The target is a thioesterase domain-containing protein, or possibly one domain of it.

Target sequence: MIFPANLTLDTLNNLGKGSMTDFLDIKFTKIGEDYLEATMPVDSRTKQPLGLLHGGANIVLAETLGSVAATCLVDHQKQYCVGLEINANHLKSVKAGYVTGITKPIHIGKKTQVWEIKIYTDQKELSCISRITMAVIDKK

Starting nanobody (numbered sequentially along the chain, not by an antibody scheme): QVQLVESGGGLVRTGGSLRLSCAASGSTFSLPPIKWYRQAPGLQREWIATIVSNGRIYYASSVEGRFTGSRENEETVYLYLNNLEPEDTAVYYCEVWLPAEDTTYWGQGTQVTVSS

Predicted complex (target, then binder):
């Protein structure tokens, strides 16, 4: 288990209260040994004008997963994480239902972390692959 | 490993109601989205509802307006079956997919029988 033993889904889901994460109804659903899992609805809040899930909404889900996971691995009294770069390839359009994202670490360094995010349709098909680089910043 | 246990099935007369439950075990965290299916004798398994962790619920057109899903907590969901007809007679299953493991878990099913 790479995450703190006392980490709970309530803690994770309360991090986004009052923010974009909350507005889009992104919910963490599982804390694995080395991954986090979350869902995001496909509805008027996350759709682009032609009625498909917006590629940018996928990126919000990916950013949320990677940044929260990275933050869980640092000492909050001494450090915090900020996103440095994110990339994504959108592989399949989605027009209804929900998507599920999973983040796993690629690199956990002292000053940087790199996380992979895979996003799946509610029919279990890969719809987006993303990678985020997080900078680890010391608090003054 | 996740284990799913359905309960609440039984014999009911036409027009009656039942509450099915699906309870997870083997995990101390929130359930992923739970899907409900049913299988009548001689027919293929039919999707009927999906309960997402954010409380949103999707229904098949065949049951919309009569069946209502809800999430009780992180481990338990319900499916309320109202205005039951003999055609609703089936074994009802819940299903969970864990994408990280690429594994689908099914419950053992609970029998619903609707008599005329």

Every structure and binding outcome here comes from computation, and none has been measured in an experiment.

## Variant 1: W97F

What happens when W97, in the binder's CDR3, becomes phenylalanine?

Result: Computed binding goes down sharply. In the parent sequence, meaning the best design so far, W97 rests against target Y120 and K124. With F97, the calculation finds no reliable placement for the binder. Tryptophan's larger ring system probably covers these two side chains in a way that a single ring cannot.

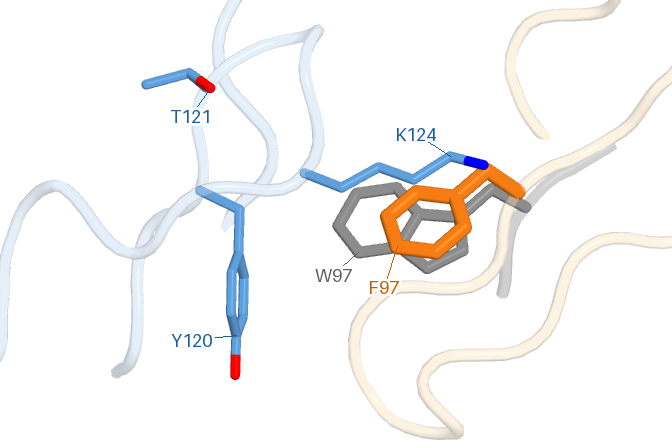
W97F overlaid on the parent's pose near target Y120, T121 and K124, with the old side chain gray, the new one orange and target residues blue. Throughout, dashed lines are the polar contacts of just the one model drawn; only those that persist from model to model count as bonds in the text.

## Variant 2: T50Y

How does a tyrosine fare in place of T50 in the binder's CDR2?

Result: The substitution is predicted to be damaging. T50 lies against target Y98, on a strand, and the variant has no dependable binding arrangement. Two tyrosines can stack, but there may be too little room here for a second ring.

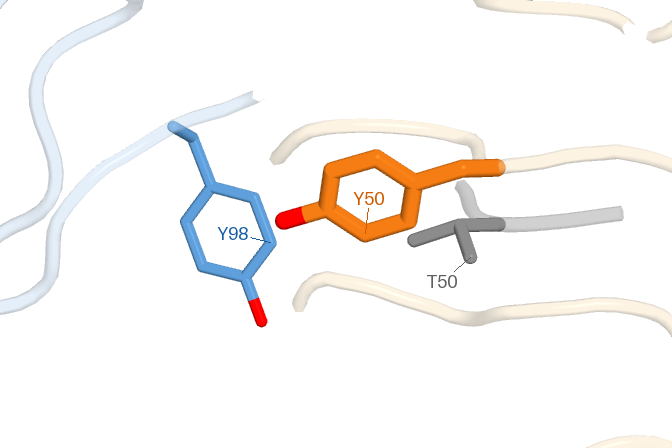
T50Y beside target Y98.

## Variant 3: V52T

What does exchanging valine for threonine do at binder position 52, also in CDR2?

Result: The modelled interaction gets stronger, and V52T enters the parent sequence. Both residues sit against target Y98, so the contacts do not explain the gain. Threonine keeps valine's branched shape while replacing a methyl with a hydroxyl, which may suit a partly exposed spot.

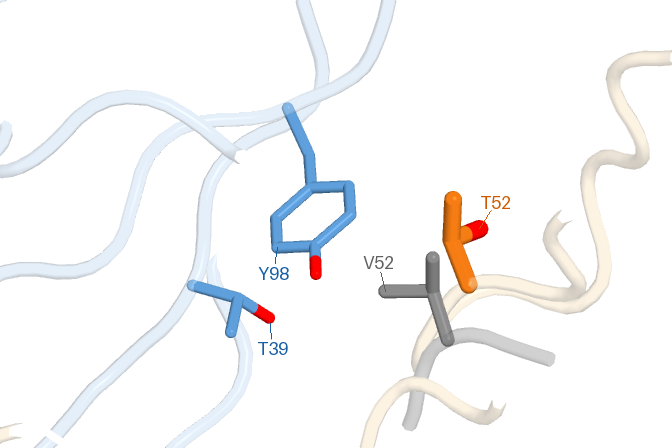
V52T with target T39 and Y98.

## Variant 4: K35L

What follows when leucine replaces K35 in the binder's CDR1?

Result: K35L is strongly disfavored by the calculation. The lysine donates a hydrogen bond to the backbone of target D122, in a loop. Leucine's side chain cannot form that bond, and its loss may be why the variant finds no convincing position on the target.

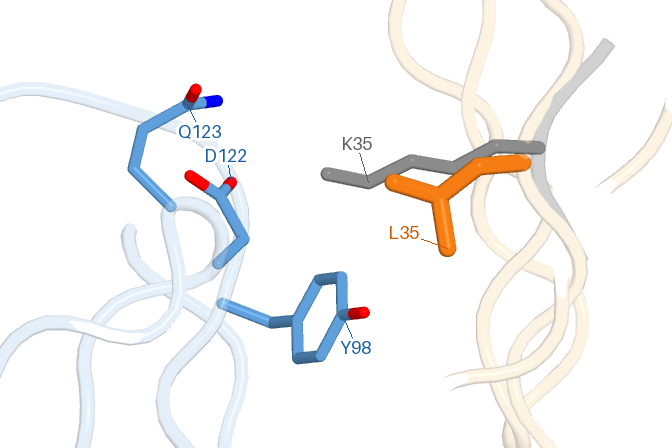
K35L with target Y98, D122 and Q123.

## Variant 5: R56F

How does the design respond to phenylalanine in place of the binder's CDR2 residue R56?

Result: This is expected to hurt binding. R56 forms a salt bridge with target D43, although it also lies near the positive target R45. F56 leans on target D25 instead, and binder T52 loses its contact with target Y98. The salt bridge seems to be worth more than relief from the nearby like charge.

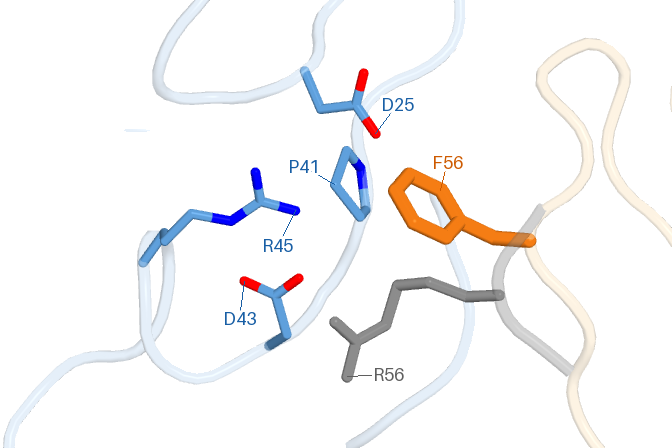
R56F among target D25, P41, D43 and R45.

## Variant 6: P32N+L98E

What is the combined effect of P32N in the binder's CDR1 and L98E in its CDR3?

Result: Computed binding goes up, and both substitutions are carried forward. P32 has no consistent target contact, whereas N32 brushes target T29, K30 and E37. Binder L98 only grazes target K30, but E98 forms a salt bridge with it, despite the nearby negative charge of target E37.

Elsewhere, binder L31 gains contact with target L9, while binder P99 loses target T100 and I102. The new charge pair is a plausible contributor, but neither substitution is tested alone, so neither can take the credit.

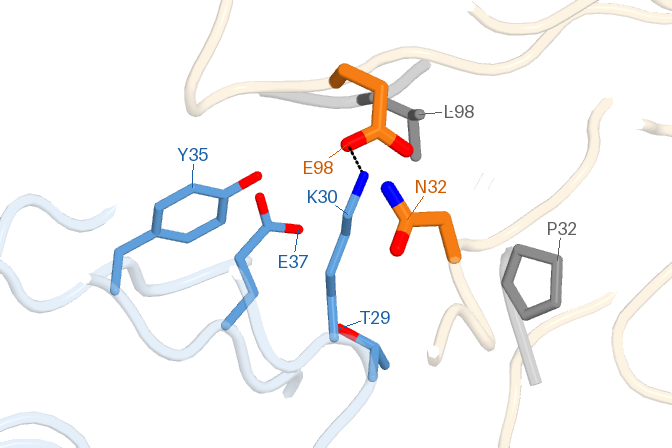
P32N+L98E with target T29, K30, Y35 and E37.

## Variant 7: K35T

What does threonine do at binder position 35 in CDR1?

Result: The modelled interaction gets much weaker. In place of lysine's bond to the target D122 backbone, T35 hydrogen bonds to target K124, and the binder shifts. New contacts appear, including hydrogen bonds from binder N32 to target K30 and binder T50 to target Y98. However, binder L31 loses its hold on target L9 and T29, including a bond between the backbones. Together with K35L, this suggests that the position needs lysine's long reach and donor group.

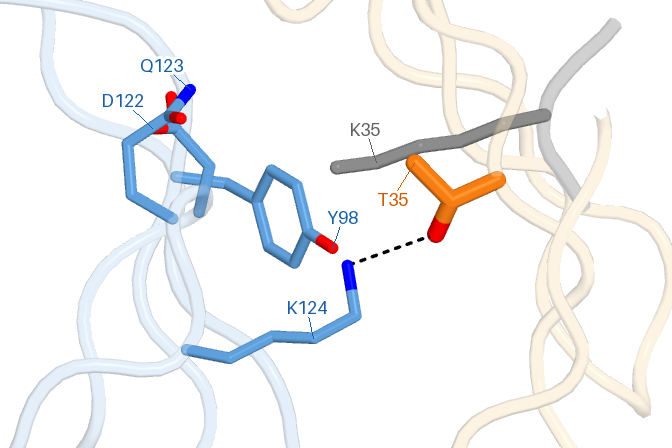
K35T with target Y98, D122, Q123 and K124.

## Variant 8: T104K

What is the effect of lysine at binder position 104 in CDR3?

Result: T104K is predicted to be severely damaging. The threonine hydrogen bonds to target K124, and without it no trustworthy complex emerges. The substitution probably does double harm, removing a hydrogen bond acceptor and bringing one positive charge toward another.

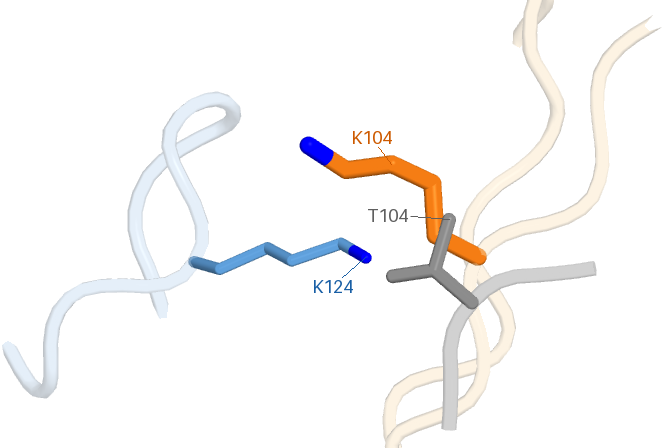
T104K next to target K124.

## Variant 9: S53G

What happens when S53, in the binder's CDR2, becomes glycine?

Result: The calculation favors S53G, which joins the parent sequence. By this stage S53 makes only glancing contact with target K27, T29 and T39. G53 keeps just the touch on K27, and binder P99 loses contact with target Y120. The contacts do not account for the gain, but glycine may relieve crowding or let the loop turn more easily.

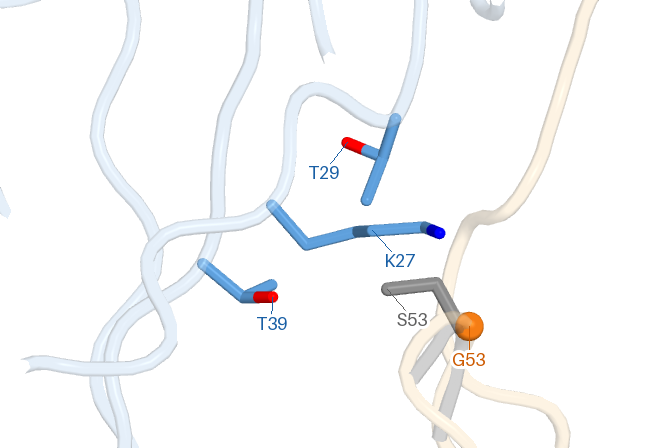
S53G with target K27, T29 and T39.

## Variant 10: G53N

How does asparagine compare with the glycine now at binder position 53?

Result: Computed binding drops steeply. Where glycine hardly meets target K27, N53 rests against it, bonds to it through the backbone and also hydrogen bonds to target T39. Binder P99 regains target T100 and I102.

Against that, the backbone bond from binder L31 to target T29 disappears, as do the bond from binder N32 to target E37 and the contact of binder Y58 with target Y98. New local bonds apparently come at the cost of the wider fit.

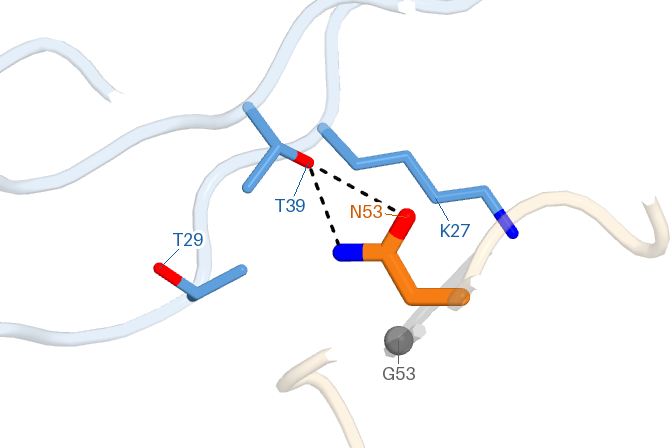
G53N with target K27, T29 and T39.

## Variant 11: G53L

What about leucine at the same CDR2 position?

Result: G53L is expected to hurt binding badly. The light contact moves from target K27 to target F28, and binder P99 picks up target I102. As with asparagine, the hydrogen bonds from binder L31 to target T29 and binder N32 to target E37 are lost. A side chain here may disturb how the neighboring CDR1 sits.

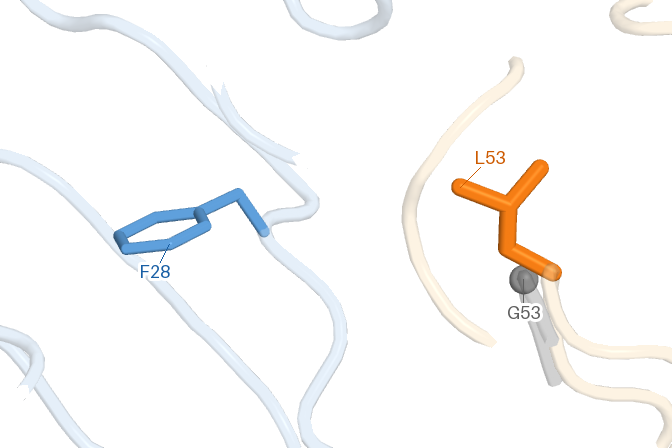
G53L near target F28.

## Variant 12: G53I

And what does the branched isoleucine do at binder position 53?

Result: The modelled interaction again becomes far weaker. I53 makes fuller contact with target K27 than glycine does, and binder P99 gains target I102. Binder framework residue E74 comes near the like-charged target D10, but no contacts are lost, so the size of the drop is not well explained. What N53, L53 and I53 share is bulk, which suggests limited room or a need for glycine's flexibility.

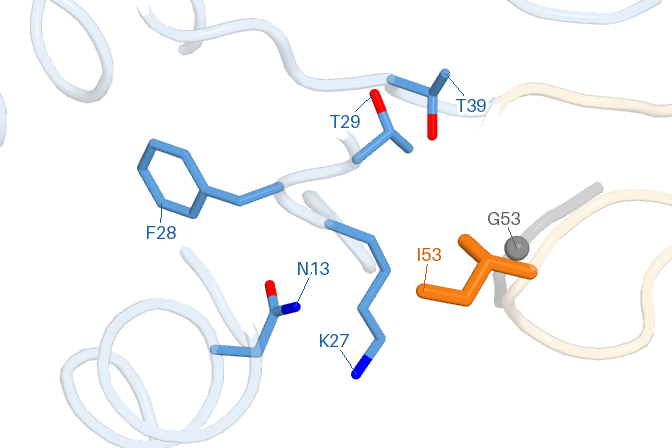
G53I with target N13, K27, F28, T29 and T39.

## Variant 13: T52F

How does the aromatic phenylalanine perform at binder position 52 in CDR2?

Result: The calculation strongly disfavors it. F52 contacts target Y98 just as threonine does, but its neighbors suffer. Binder R56 loses contact with target P41, and binder Y58 loses both its contact with target Y98 and its hydrogen bond to the target G97 backbone. The ring probably wedges this part of CDR2 away from the surface.

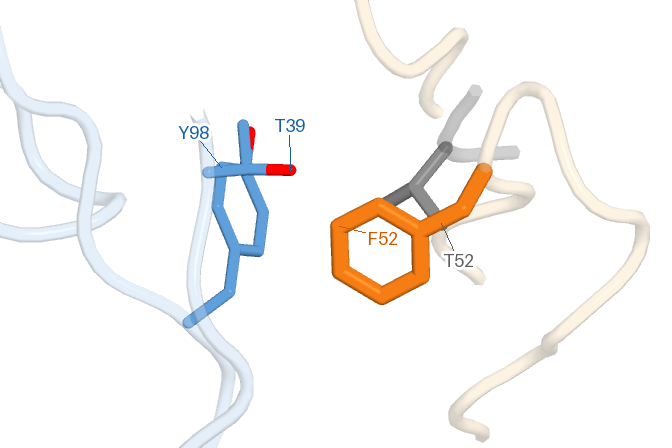
T52F with target T39 and Y98.

## Variant 14: T52G

What if binder position 52 has no side chain at all?

Result: Computed binding goes down by a wide margin. G52 only skims target Y98, binder R56 leaves target P41, and the backbone bond from binder L31 to target T29 is lost. A new salt bridge from binder K35 to target D122 and a contact from binder P99 to target I102 do not compensate. Across valine, threonine, phenylalanine and glycine, a small branched side chain seems to fit best.

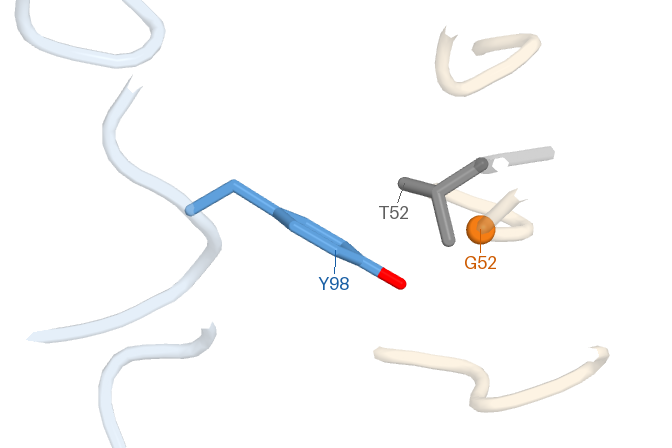
T52G beside target Y98.

## Variant 15: L31M+G53R

What comes of combining L31M in the binder's CDR1 with G53R in its CDR2?

Result: The pair is predicted to be highly damaging. In the parent, L31 nestles against target L9 and T29 and shares a backbone hydrogen bond with T29, while G53 lightly touches target K27. The variant cannot be placed on the target with any certainty. Arginine would add bulk and positive charge near K27, consistent with the other results at position 53, but the effect of L31M cannot be separated out.

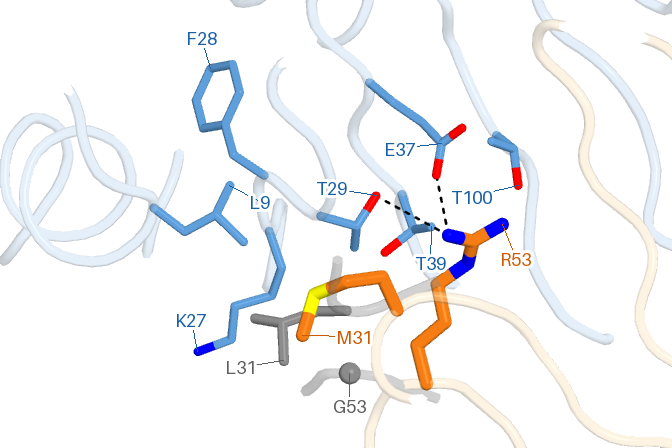
L31M+G53R with target L9, K27, F28, T29, E37, T39 and T100.

## Variant 16: P33L

How does leucine fare in place of P33 in the binder's CDR1?

Result: The modelled interaction weakens greatly. P33 fits against target T39 and Y98, whereas the L33 variant has no well-defined docking position. Proline's compact ring probably both fills this spot and holds the loop in shape, and the longer, more flexible leucine may do neither.

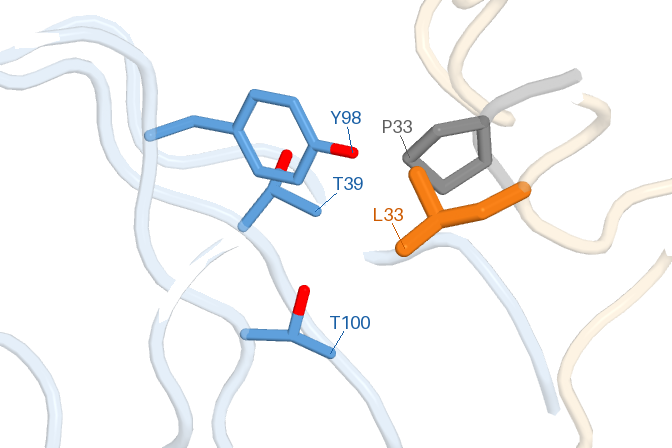
P33L with target T39, Y98 and T100.

## Variant 17: S30G

What happens when S30, in the binder's CDR1, becomes glycine?

Result: S30G is predicted to be advantageous and is kept. Serine and glycine both make only faint contact with target L9 and T29. Binder E98 lies less snugly against target K30 but retains the salt bridge. The contacts offer no clear reason for the gain, though extra backbone freedom may help the adjacent binder L31 settle.

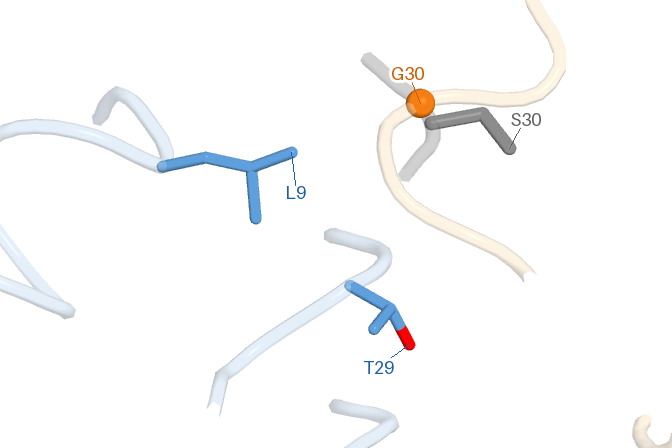
S30G near target L9 and T29.

## What this target wants from a binder

The best design overall is variant 17, which carries S30G+P32N+V52T+S53G+L98E. Its computed binding is far better than that of the starting nanobody, and its interface is predicted with confidence.

Final sequence: QVQLVESGGGLVRTGGSLRLSCAASGSTFGLNPIKWYRQAPGLQREWIATITGNGRIYYASSVEGRFTGSRENEETVYLYLNNLEPEDTAVYYCEVWEPAEDTTYWGQGTQVTVSS

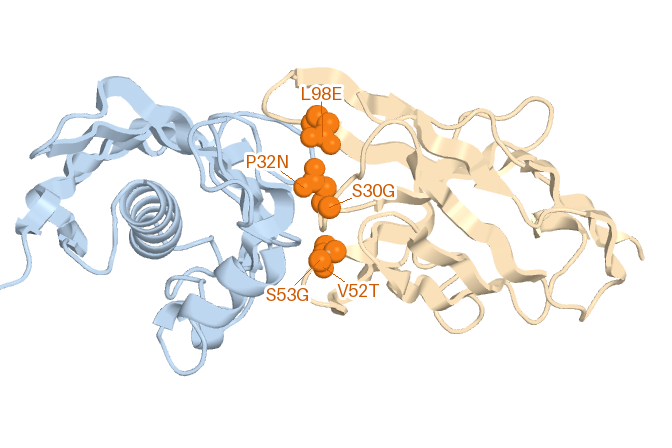
The whole final complex, with the target pale blue, the binder pale orange and the side chains that differ from the start shown as orange spheres.

The predictions favor compact side chains around target Y98: proline at binder position 33 and threonine at 50 and 52. Binder Y58 adds to this patch and hydrogen bonds to the target G97 backbone.

At the target's Y120 to K124 segment, they favor a large aromatic, a long donor and suitable partners for lysine. Binder W97 covers Y120 and K124, binder K35 reaches the D122 backbone, and binder E95 and T104 engage K124 through a salt bridge and a hydrogen bond.

Elsewhere, the favored design pairs opposite charges, binder R56 with target D43 and binder E98 with target K30. Binder L31 lies against target L9, K27 and T29 and bonds to the T29 backbone, while binder N32 hydrogen bonds to target T29 and E37. Glycine is preferred to serine at binder positions 30 and 53.

The calculations argue against bulk at binder positions 33, 50, 52 and 53, against shrinking binder K35, T52 or W97, and against giving up the R56 salt bridge or pointing a positive charge at target K124. A new local contact is no guarantee of better predicted binding, especially when it displaces hydrogen bonds elsewhere in the interface.